# Substitutions in a minibinder directed at FliW

Target, flagellar assembly factor FliW from Chloroflexota: MERTAAATAPLNGAGADYEITVHFAGGLVGCADWEHFDIVTDAELSPLYLINCQDDPSIGFIGADPTVFKPDFCLQLSPEDEEQLGYPEFSDLLVLAIITPASSLGSAAEPTTSATINLLGPLVINLKRGIGRQVIQSEYTAHHSVGG

Starting binder, 93 residues: SSSSSSSESSYENKEFFKELMDESKEKYSKKNIDVKFRIDQIKLIIQFFFSYGGGSDDEEQYEKAKKAVKTFIRLKLNYYKKHKKISKEEEKQ

Predicted structure:
């Protein structure tokens, strides 16, 4: 059907009260045993999201919509992805690419050393159903450099 | 493509950075959390806002980065306390 711009409302971070629980069946890379995460947003952290593991609160990631870093990013879902996400409308989806700090951050160099963005395996979340899936986007790289 | 934010003052805010790092070290050391990992995430947040804050003047970018770091620290500490406590109760009540 049509996409609605209203889907951007869940992303606005209009307060610190947005903490949604998402179930990732089968887990995430590096956290395969942990399937339940809380995604937290706040207006002062926007457009960044915190992705916190319920089973081990010391584990967490920072993510953002891939188009923040690569404006022409285009998500592709296979039929299996659509089924596992509960046949979402595009407007129901939150897409987060995980950002990884560079290993040399804070060594001898200034903090301007680039981090990397995993565009190969973004997290795709059906906000309406509270379910998520790490979806492989084979056209993209797992180590896209943050500019600047 | 250089943004029009010019200059050296954006990248010479080491004192603001040190202040926030010292504050987070105190809070995290009491919780037996890997301070190095959290410091790396704080540096990532700072890098993000200075890299993608184009069009703002240096003071606006500084204030956004400062607020983002403080909010990050608050949210992580609150989450850790909440779920560590919940995990204990759920494990065996």

The site combined a hydrophobic patch (target L48, L50, I62, F69 and I99) with a polar, largely acidic stretch (target D38, D42, E44 and N52). Binder helix 2 lay across the patch, while helix 3 followed the polar stretch toward target P57. All structures and binding changes described here were computed, not observed in experiments.

Each variant was compared with its parent, the best design up to that point. Substitutions were carried forward only when the variant became the new parent.

## The rim of the interface

The first variant combined D40→M and S51→Y in helix 2. Binder D40 had grazed target P101, and binder S51 had grazed target G147 and G148. The predicted hold on the target was essentially unchanged. The methionine rested against target P101 and the tyrosine against target V146 and G147, so extra contact at these edges apparently added little.

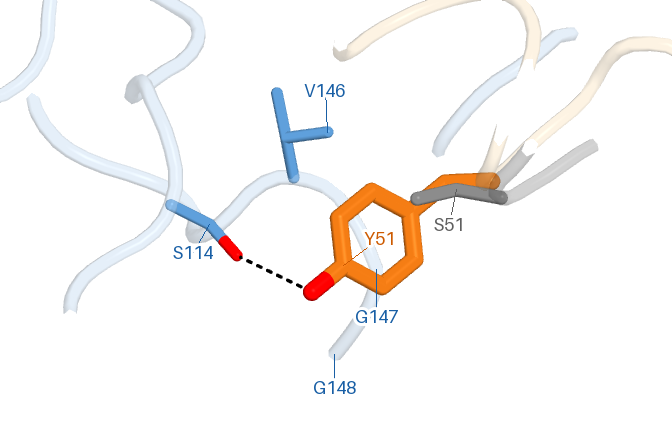
S51→Y near target V146, G147 and G148, with the old side chain in gray, the new one in orange and target residues in blue. Each close-up shows one of several predicted models, with close polar atoms joined by dashes; the text counts only contacts that most of the models share.

R38→N was paired with I46→F. Binder R38, in a loop, had hydrogen-bonded to the backbone of target S58, whereas binder I46 had no persistent contact. The pair was predicted to strengthen binding, and this variant became the parent. Neither new residue touched the target consistently, but binder F49 settled against target L45 and S46, and binder K67 formed a salt bridge with target E44. The benefit may have been indirect and could not be assigned to either substitution.

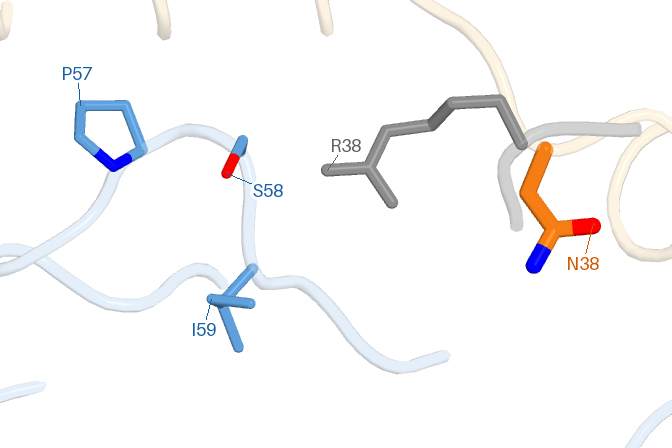
R38→N beside target P57, S58 and I59.

## Helix 3 and the polar stretch

The next variant carried Q41→N, F49→H, R74→K and Y79→F. Binder Q41 had contacted target I62 and the G60 backbone, and binder F49 target L45, S46 and L48. Binder R74 had bridged to target D17 and D42, and binder Y79 had hydrogen-bonded to target D38. The variant was computed to bind on par with the parent. The asparagine stayed against target I62, the histidine bonded to the target L45 backbone, and the lysine lost the salt bridges. The phenylalanine retained contact without the hydrogen bond. A new salt bridge from binder K82 to target D38 may have offset the losses.

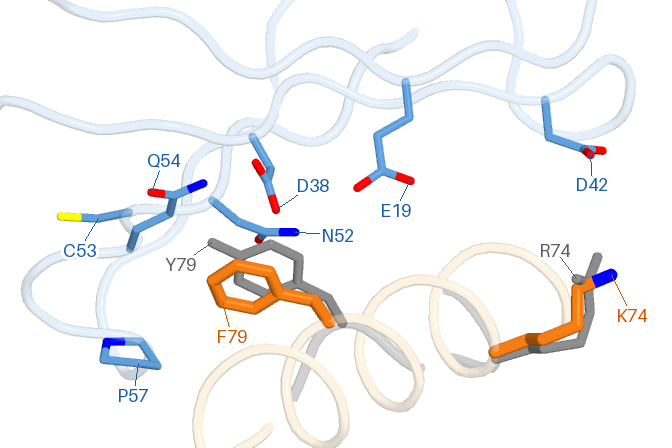
Y79→F and R74→K with target D38, D42, N52 and P57.

L44→P, A68→R, F72→Y and L75→V were introduced together. Binder L44 had covered target I62, I99 and P101, and binder A68 had skimmed target E44 and L45. Binder F72 had touched target L45, L50 and I62, and binder L75 target V40, D42 and L50. The modelled effect was a large weakening. The binder shifted, the proline left the hydrophobic patch, and the tyrosine and valine each covered less, although the arginine bonded to the target backbone. Proline lacks a backbone NH and may have distorted helix 2.

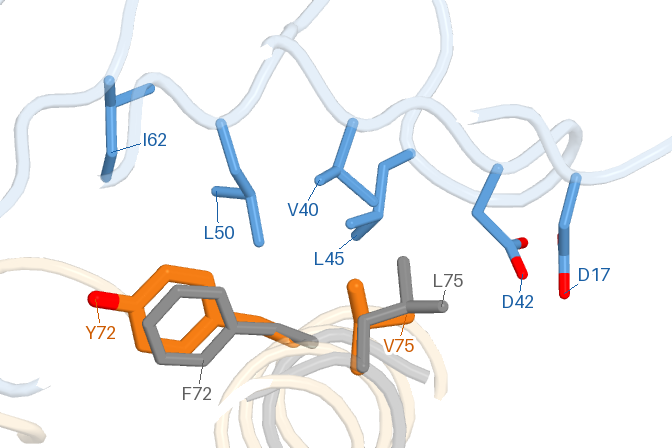
L75→V and F72→Y with target V40, D42, L45, L50 and I62.

Another variant combined D40→G, Y52→H, T71→S and H83→R. Binder D40 had touched target P101 and S103, and binder Y52 had bonded to the target V146 backbone. Binder T71 had lain against target D42, E44 and L45, and binder H83 against target P57. Predicted binding improved, making this the new parent. The serine hydrogen-bonded to target D42 and the arginine extended to target Q54, while the glycine and histidine made little or no contact. A small hydroxyl donor and a more positive charge plausibly suited this acidic surface, though no substitution was isolated.

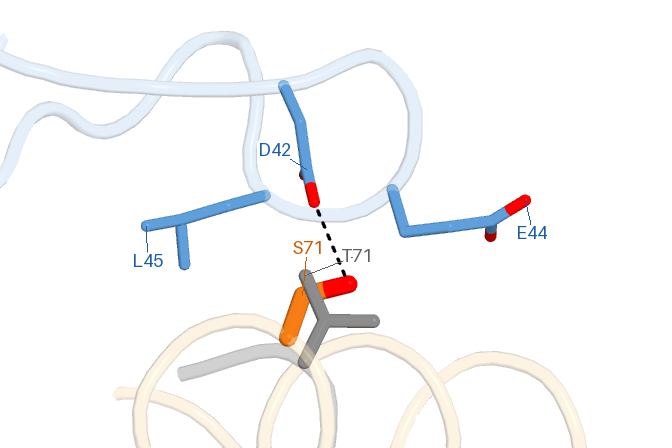
T71→S beside target D42, E44 and L45.

Q41→W, S71→H, L75→R and Y79→N followed. Binder Q41 had bonded to the target G60 backbone, S71 to target D42 and Y79 to target D38, while binder L75 had touched target D17, V40 and T41. Modelled recognition was far poorer than in the parent. The tryptophan and histidine lost their predecessors' hydrogen bonds, and the asparagine kept the bond to target D38 but left target P57. The arginine paired with target D42 as binder R74 lost its salt bridges, suggesting competition between neighbouring positive charges.

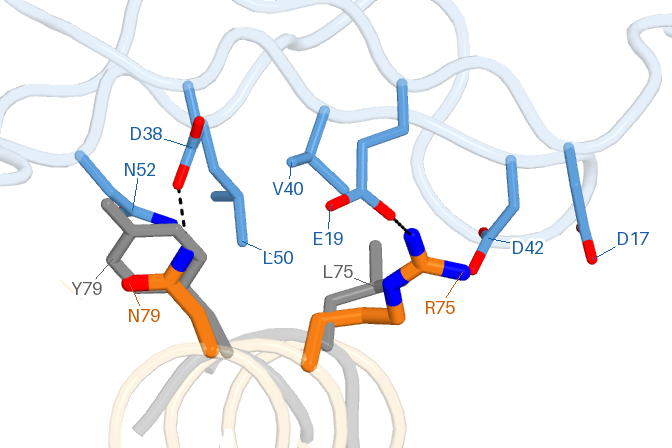
L75→R and Y79→N with target D38, V40, D42 and N52.

Y79→F was then combined with E12→M. Binder Y79 had contacted target D38, N52 and P57, whereas binder E12, in helix 1, had no lasting contact. The binder's computed grip remained about the same. The methionine stayed clear of the target, and the phenylalanine kept the tyrosine's neighbours and added target Q54. The hydroxyl bond to target D38 therefore seemed dispensable.

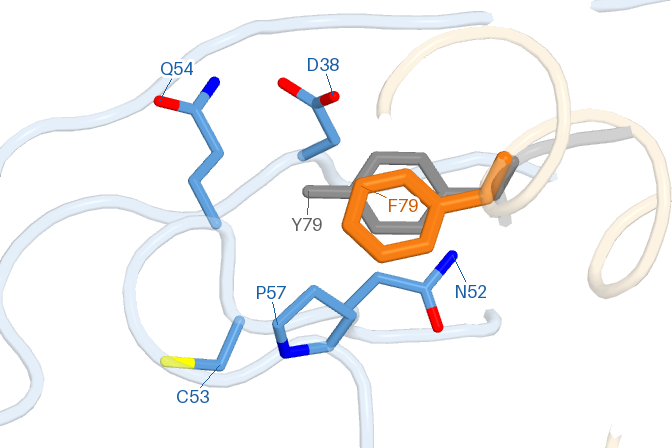
Y79→F with target D38, N52, Q54 and P57.

Y79→A and R83→V shortened two binder side chains that had both touched target P57, the tyrosine also reaching target D38 and N52 and the arginine target Q54. Binding was expected to stay at about the parent's level. Both smaller residues still met target P57. Binder K76 gained hydrogen bonds to target N52 and the P57 backbone, and binder K82 paired with target D38, so nearby lysines may have compensated.

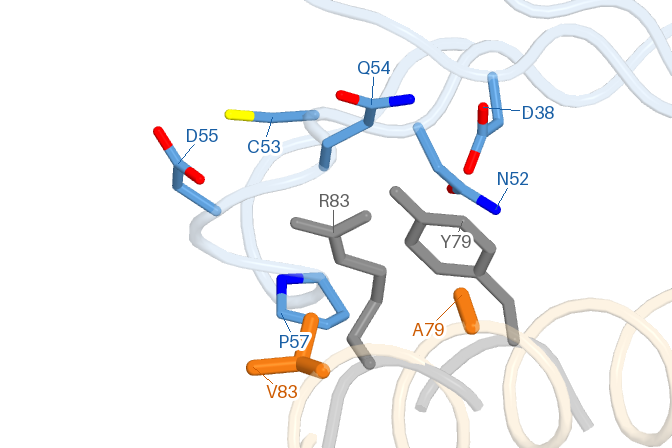
Y79→A and R83→V with target D38, N52, Q54 and P57.

## Helix 2 and its neighbours

I45→P and F48→L altered the middle of helix 2. Binder I45 had touched target L45, and the binder F48 ring had sat among target P47, L48, V68 and F69. This variant was predicted to be much looser than the parent. The binder moved, the proline added contact with target I62, and the leucine exchanged target P47 and V68 for I99 and V146. A disturbed helix and the missing ring were both plausible causes.

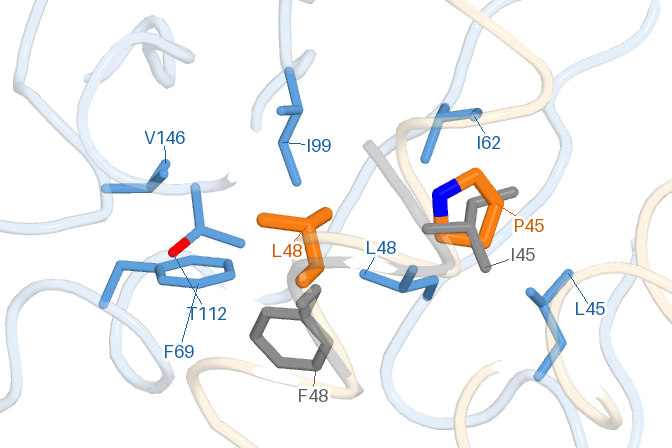
F48→L and I45→P with target L45, L48, I62, F69 and I99.

S1→A and S5→N, at binder positions without persistent contact, accompanied F49→Y and Y79→L. Binder F49 had lain along target residues L45 to L48, and binder Y79 against target D38, N52 and P57. Together they left modelled binding much as it was. The terminal residues remained free, the new tyrosine bonded to the backbone of target L45 and S46, and the leucine reached target V40 and L50. Both interface positions apparently allowed alternative contacts.

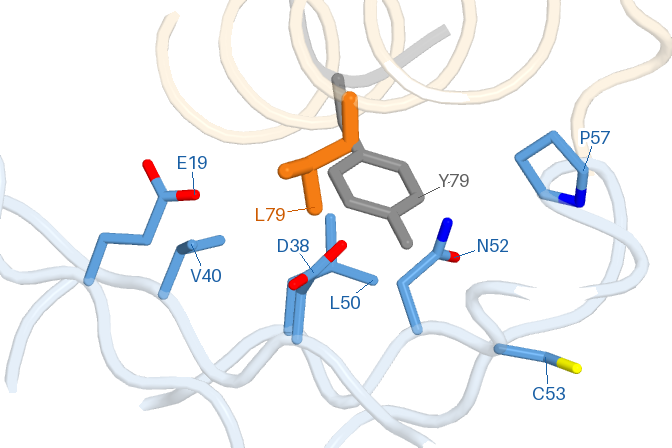
Y79→L with target D38, V40, L50 and N52.

Q41→F, S71→K, Y79→K and Y80→M came next. Binder Q41, S71 and Y79 had hydrogen-bonded to target G60, D42 and D38, respectively, and binder Y80 had rested on target P57. Predicted binding suffered greatly. Binder K71 paired with target D17 and D42, but binder R74 lost those same partners. Binder K79 paired with target E19 and D38, and the methionine stayed on target P57. The phenylalanine touched target F61, I62 and P101 without bonding to G60. As with tryptophan, a bulky ring at position 41 may have fitted poorly, and the new salt bridges did not make up the deficit.

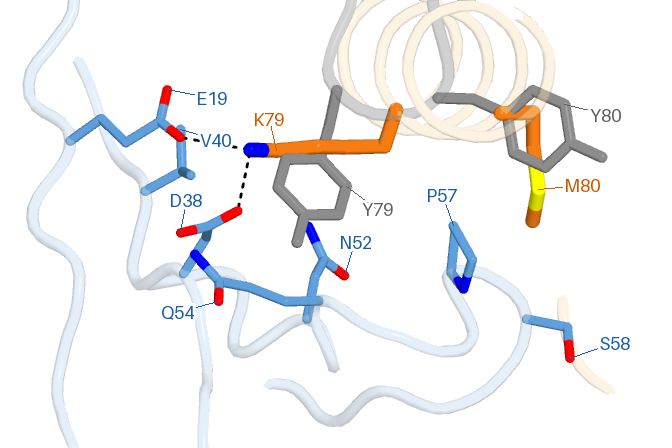
Y79→K and Y80→M with target E19, D38, P57 and S58.

I45→W and K67→R replaced binder residues that had touched target L45 and E44, respectively. Computed recognition fell below the parent's. The arginine formed a salt bridge with target E44, and the tryptophan reached target I62, I99 and P101. However, the binder shifted and its Q41 and L44 both left target I62, suggesting that the large indole displaced its neighbours.

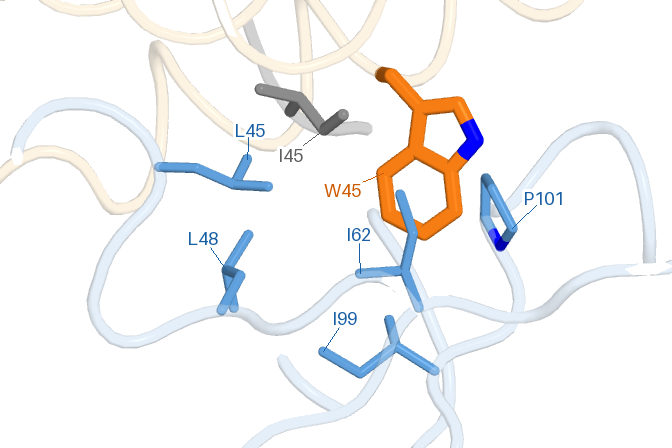
I45→W with target L45, I62, I99 and P101.

## The seam between helices 2 and 3

S71→G was paired with F72→L. Binder S71 had bonded to target D42, and binder F72 had spanned target L45, L50 and I62. The predicted hold on the target was weaker. The glycine made no lasting contact, and the leucine no longer reached target L45, which binder I45 and F49 also left. Reduced cover of that leucine, the lost hydrogen bond or glycine's low helix propensity could each have contributed.

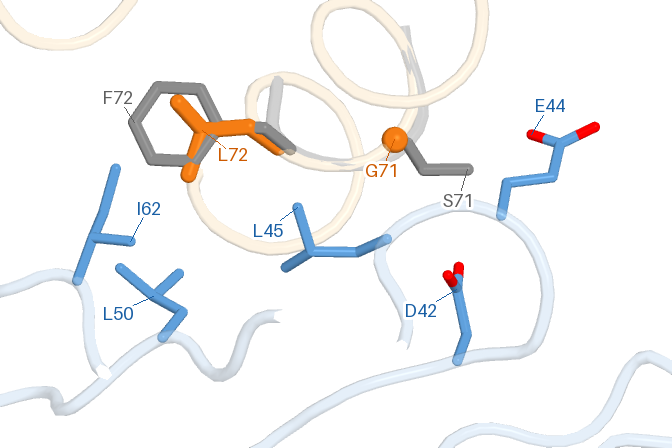
F72→L and S71→G with target D42, L45, L50 and I62.

F48→L, F72→Y, R74→L and L75→V were examined together. Binder F48 had occupied the site around target F69, and binder F72 had reached target I62. Binder R74 had bridged to target D17 and D42, and binder L75 had touched target D17, V40 and T41. The set was expected to weaken binding. Binder L48 lost target P47, V68 and F69, the tyrosine lost target I62, and binder L74 made no stable contact. The valine met target D42 and L50 instead. Hydrophobic fit and charge pairing probably both deteriorated.

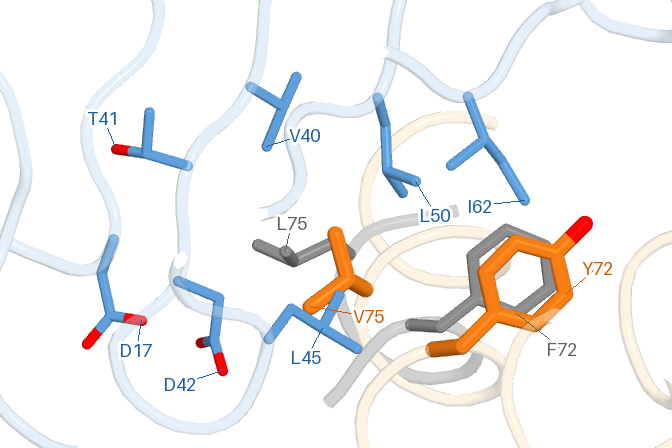
L75→V and F72→Y with target V40, D42, L45, L50 and I62.

A further variant carried F48→Y, A68→N, R74→K and R83→T. Binder F48 had touched target P47, L48, V68 and F69, and binder A68 had brushed target E44 and L45. Binder R74 had paired with target D17 and D42, and binder R83 had met target Q54 and P57. The model rated it a looser binder than the parent. The tyrosine lost target V68, the threonine lost target Q54 and the lysine formed no salt bridge, while the asparagine bonded to the target E44 backbone. R74→K and a shorter residue 83 had been tolerated in other combinations, which hinted that the hydroxyl at position 48 was unfavourable.

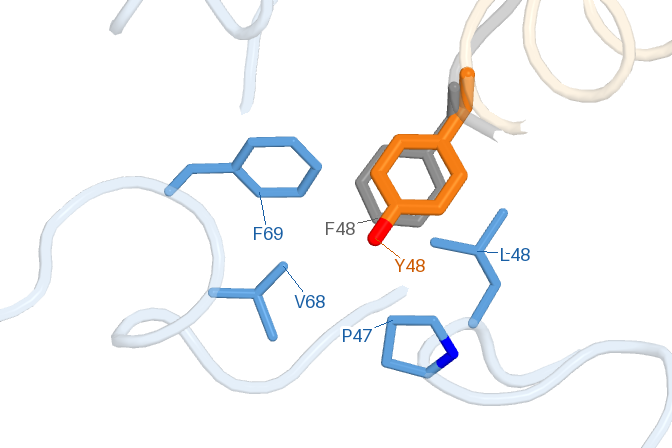
F48→Y with target P47, L48, V68 and F69.

I45→F and L75→M changed binder residues that had contacted target L45 and target D17, V40 and T41, respectively. Their computed effect was to weaken binding. The phenylalanine spread onto target L48, L50 and I62, and the methionine reached target D42 and L45. Meanwhile, binder F72 lost target I62, binder S71 its bond to target D42, and binder R74 its bridge to target D17. The new side chains seemed to crowd out existing interactions.

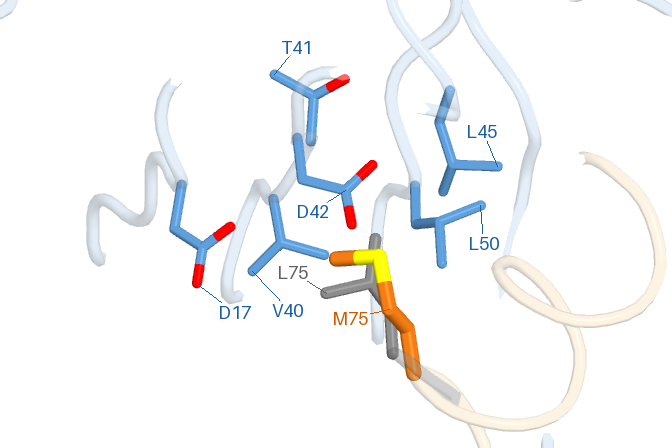
L75→M with target D17, V40, T41, D42 and L45.

F48→L was also combined with S71→N. The binder's phenylalanine had touched target P47, L48, V68 and F69, and its serine had bonded to target D42. Modelled binding declined. The asparagine preserved that bond, whereas the leucine lost target P47 and V68, and binder F49 withdrew from target S46 and P47. The missing ring was thus the likelier cause.

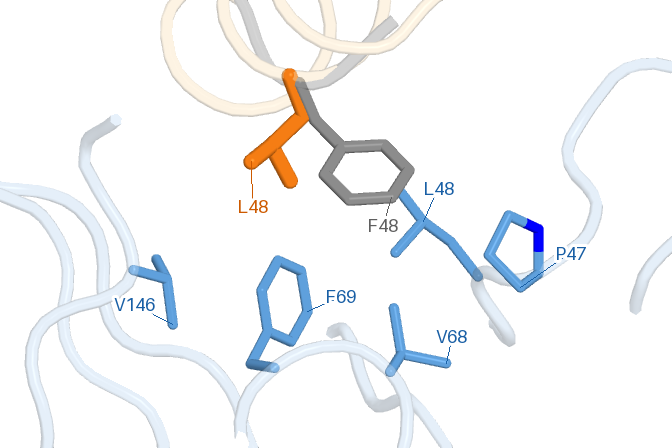
F48→L with target P47, L48, V68 and F69.

F49→Y and Y80→E replaced binder rings that had lain along target L45 to L48 and on target P57, respectively. Predicted recognition was poorer than in the parent. The new tyrosine bonded to the target backbone from E44 to S46, but the glutamate hardly reached target P57, and binder Y79 lost that contact too. Because F49→Y had been tolerated earlier, the glutamate was the more probable liability, exchanging a ring–proline contact for negative charge near an acidic surface.

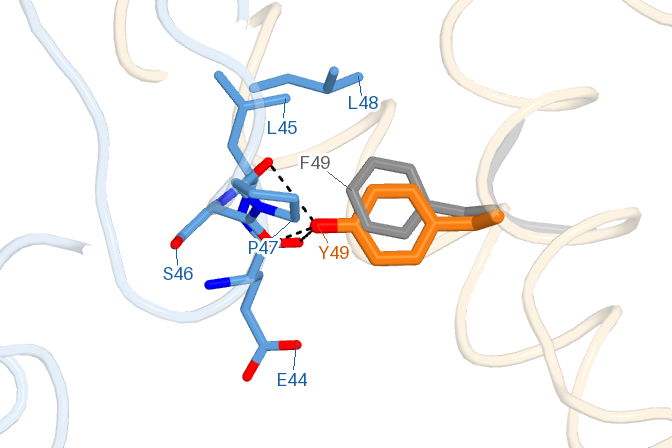
F49→Y with target E44, L45, S46, P47 and L48.

## The final design and the preferences of the site

The best design carried R38→N, D40→G, I46→F, Y52→H, T71→S and H83→R. It was predicted to bind better than the starting binder, and its interface was modelled with confidence.

Final binder: SSSSSSSESSYENKEFFKELMDESKEKYSKKNIDVKFNIGQIKLIFQFFFSHGGGSDDEEQYEKAKKAVKSFIRLKLNYYKKRKKISKEEEKQ

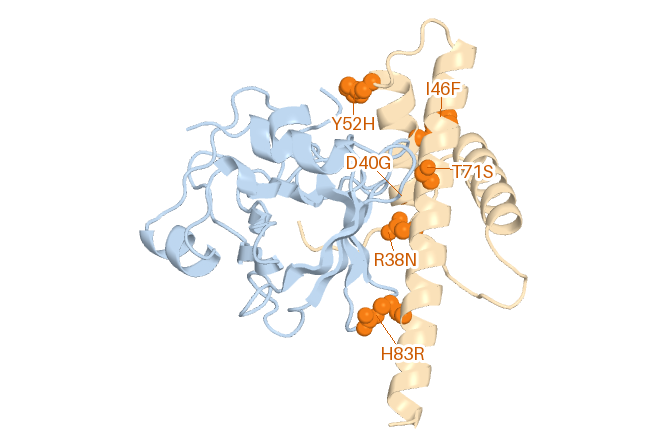
The final complex, with the target in pale blue, the binder in pale orange and side chains that differ from the start as orange spheres.

Since substitutions always came in groups, individual preferences remained inferences. On the hydrophobic patch, the predictions favored phenylalanine at binder position 48, among target P47, L48, V68 and F69, and at 72, across target L45, L50 and I62. They also favored aliphatic residues at binder L44, I45 and L75, and a modest polar side chain at 41.

Along the polar stretch, they favored a small hydrogen-bond donor at binder 71, facing target D42, with binder R74 free to bridge target D17 and D42 and binder Y80 resting on target P57. Binder position 49 accepted other rings, and position 79 accepted phenylalanine, leucine or alanine.

The predictions argued against proline within helix 2, aromatic bulk at binder 41 or 45, acidic charge at 80, and positive residues at 71 or 75 that competed with binder R74. Added contacts generally brought no predicted benefit when they displaced those already present.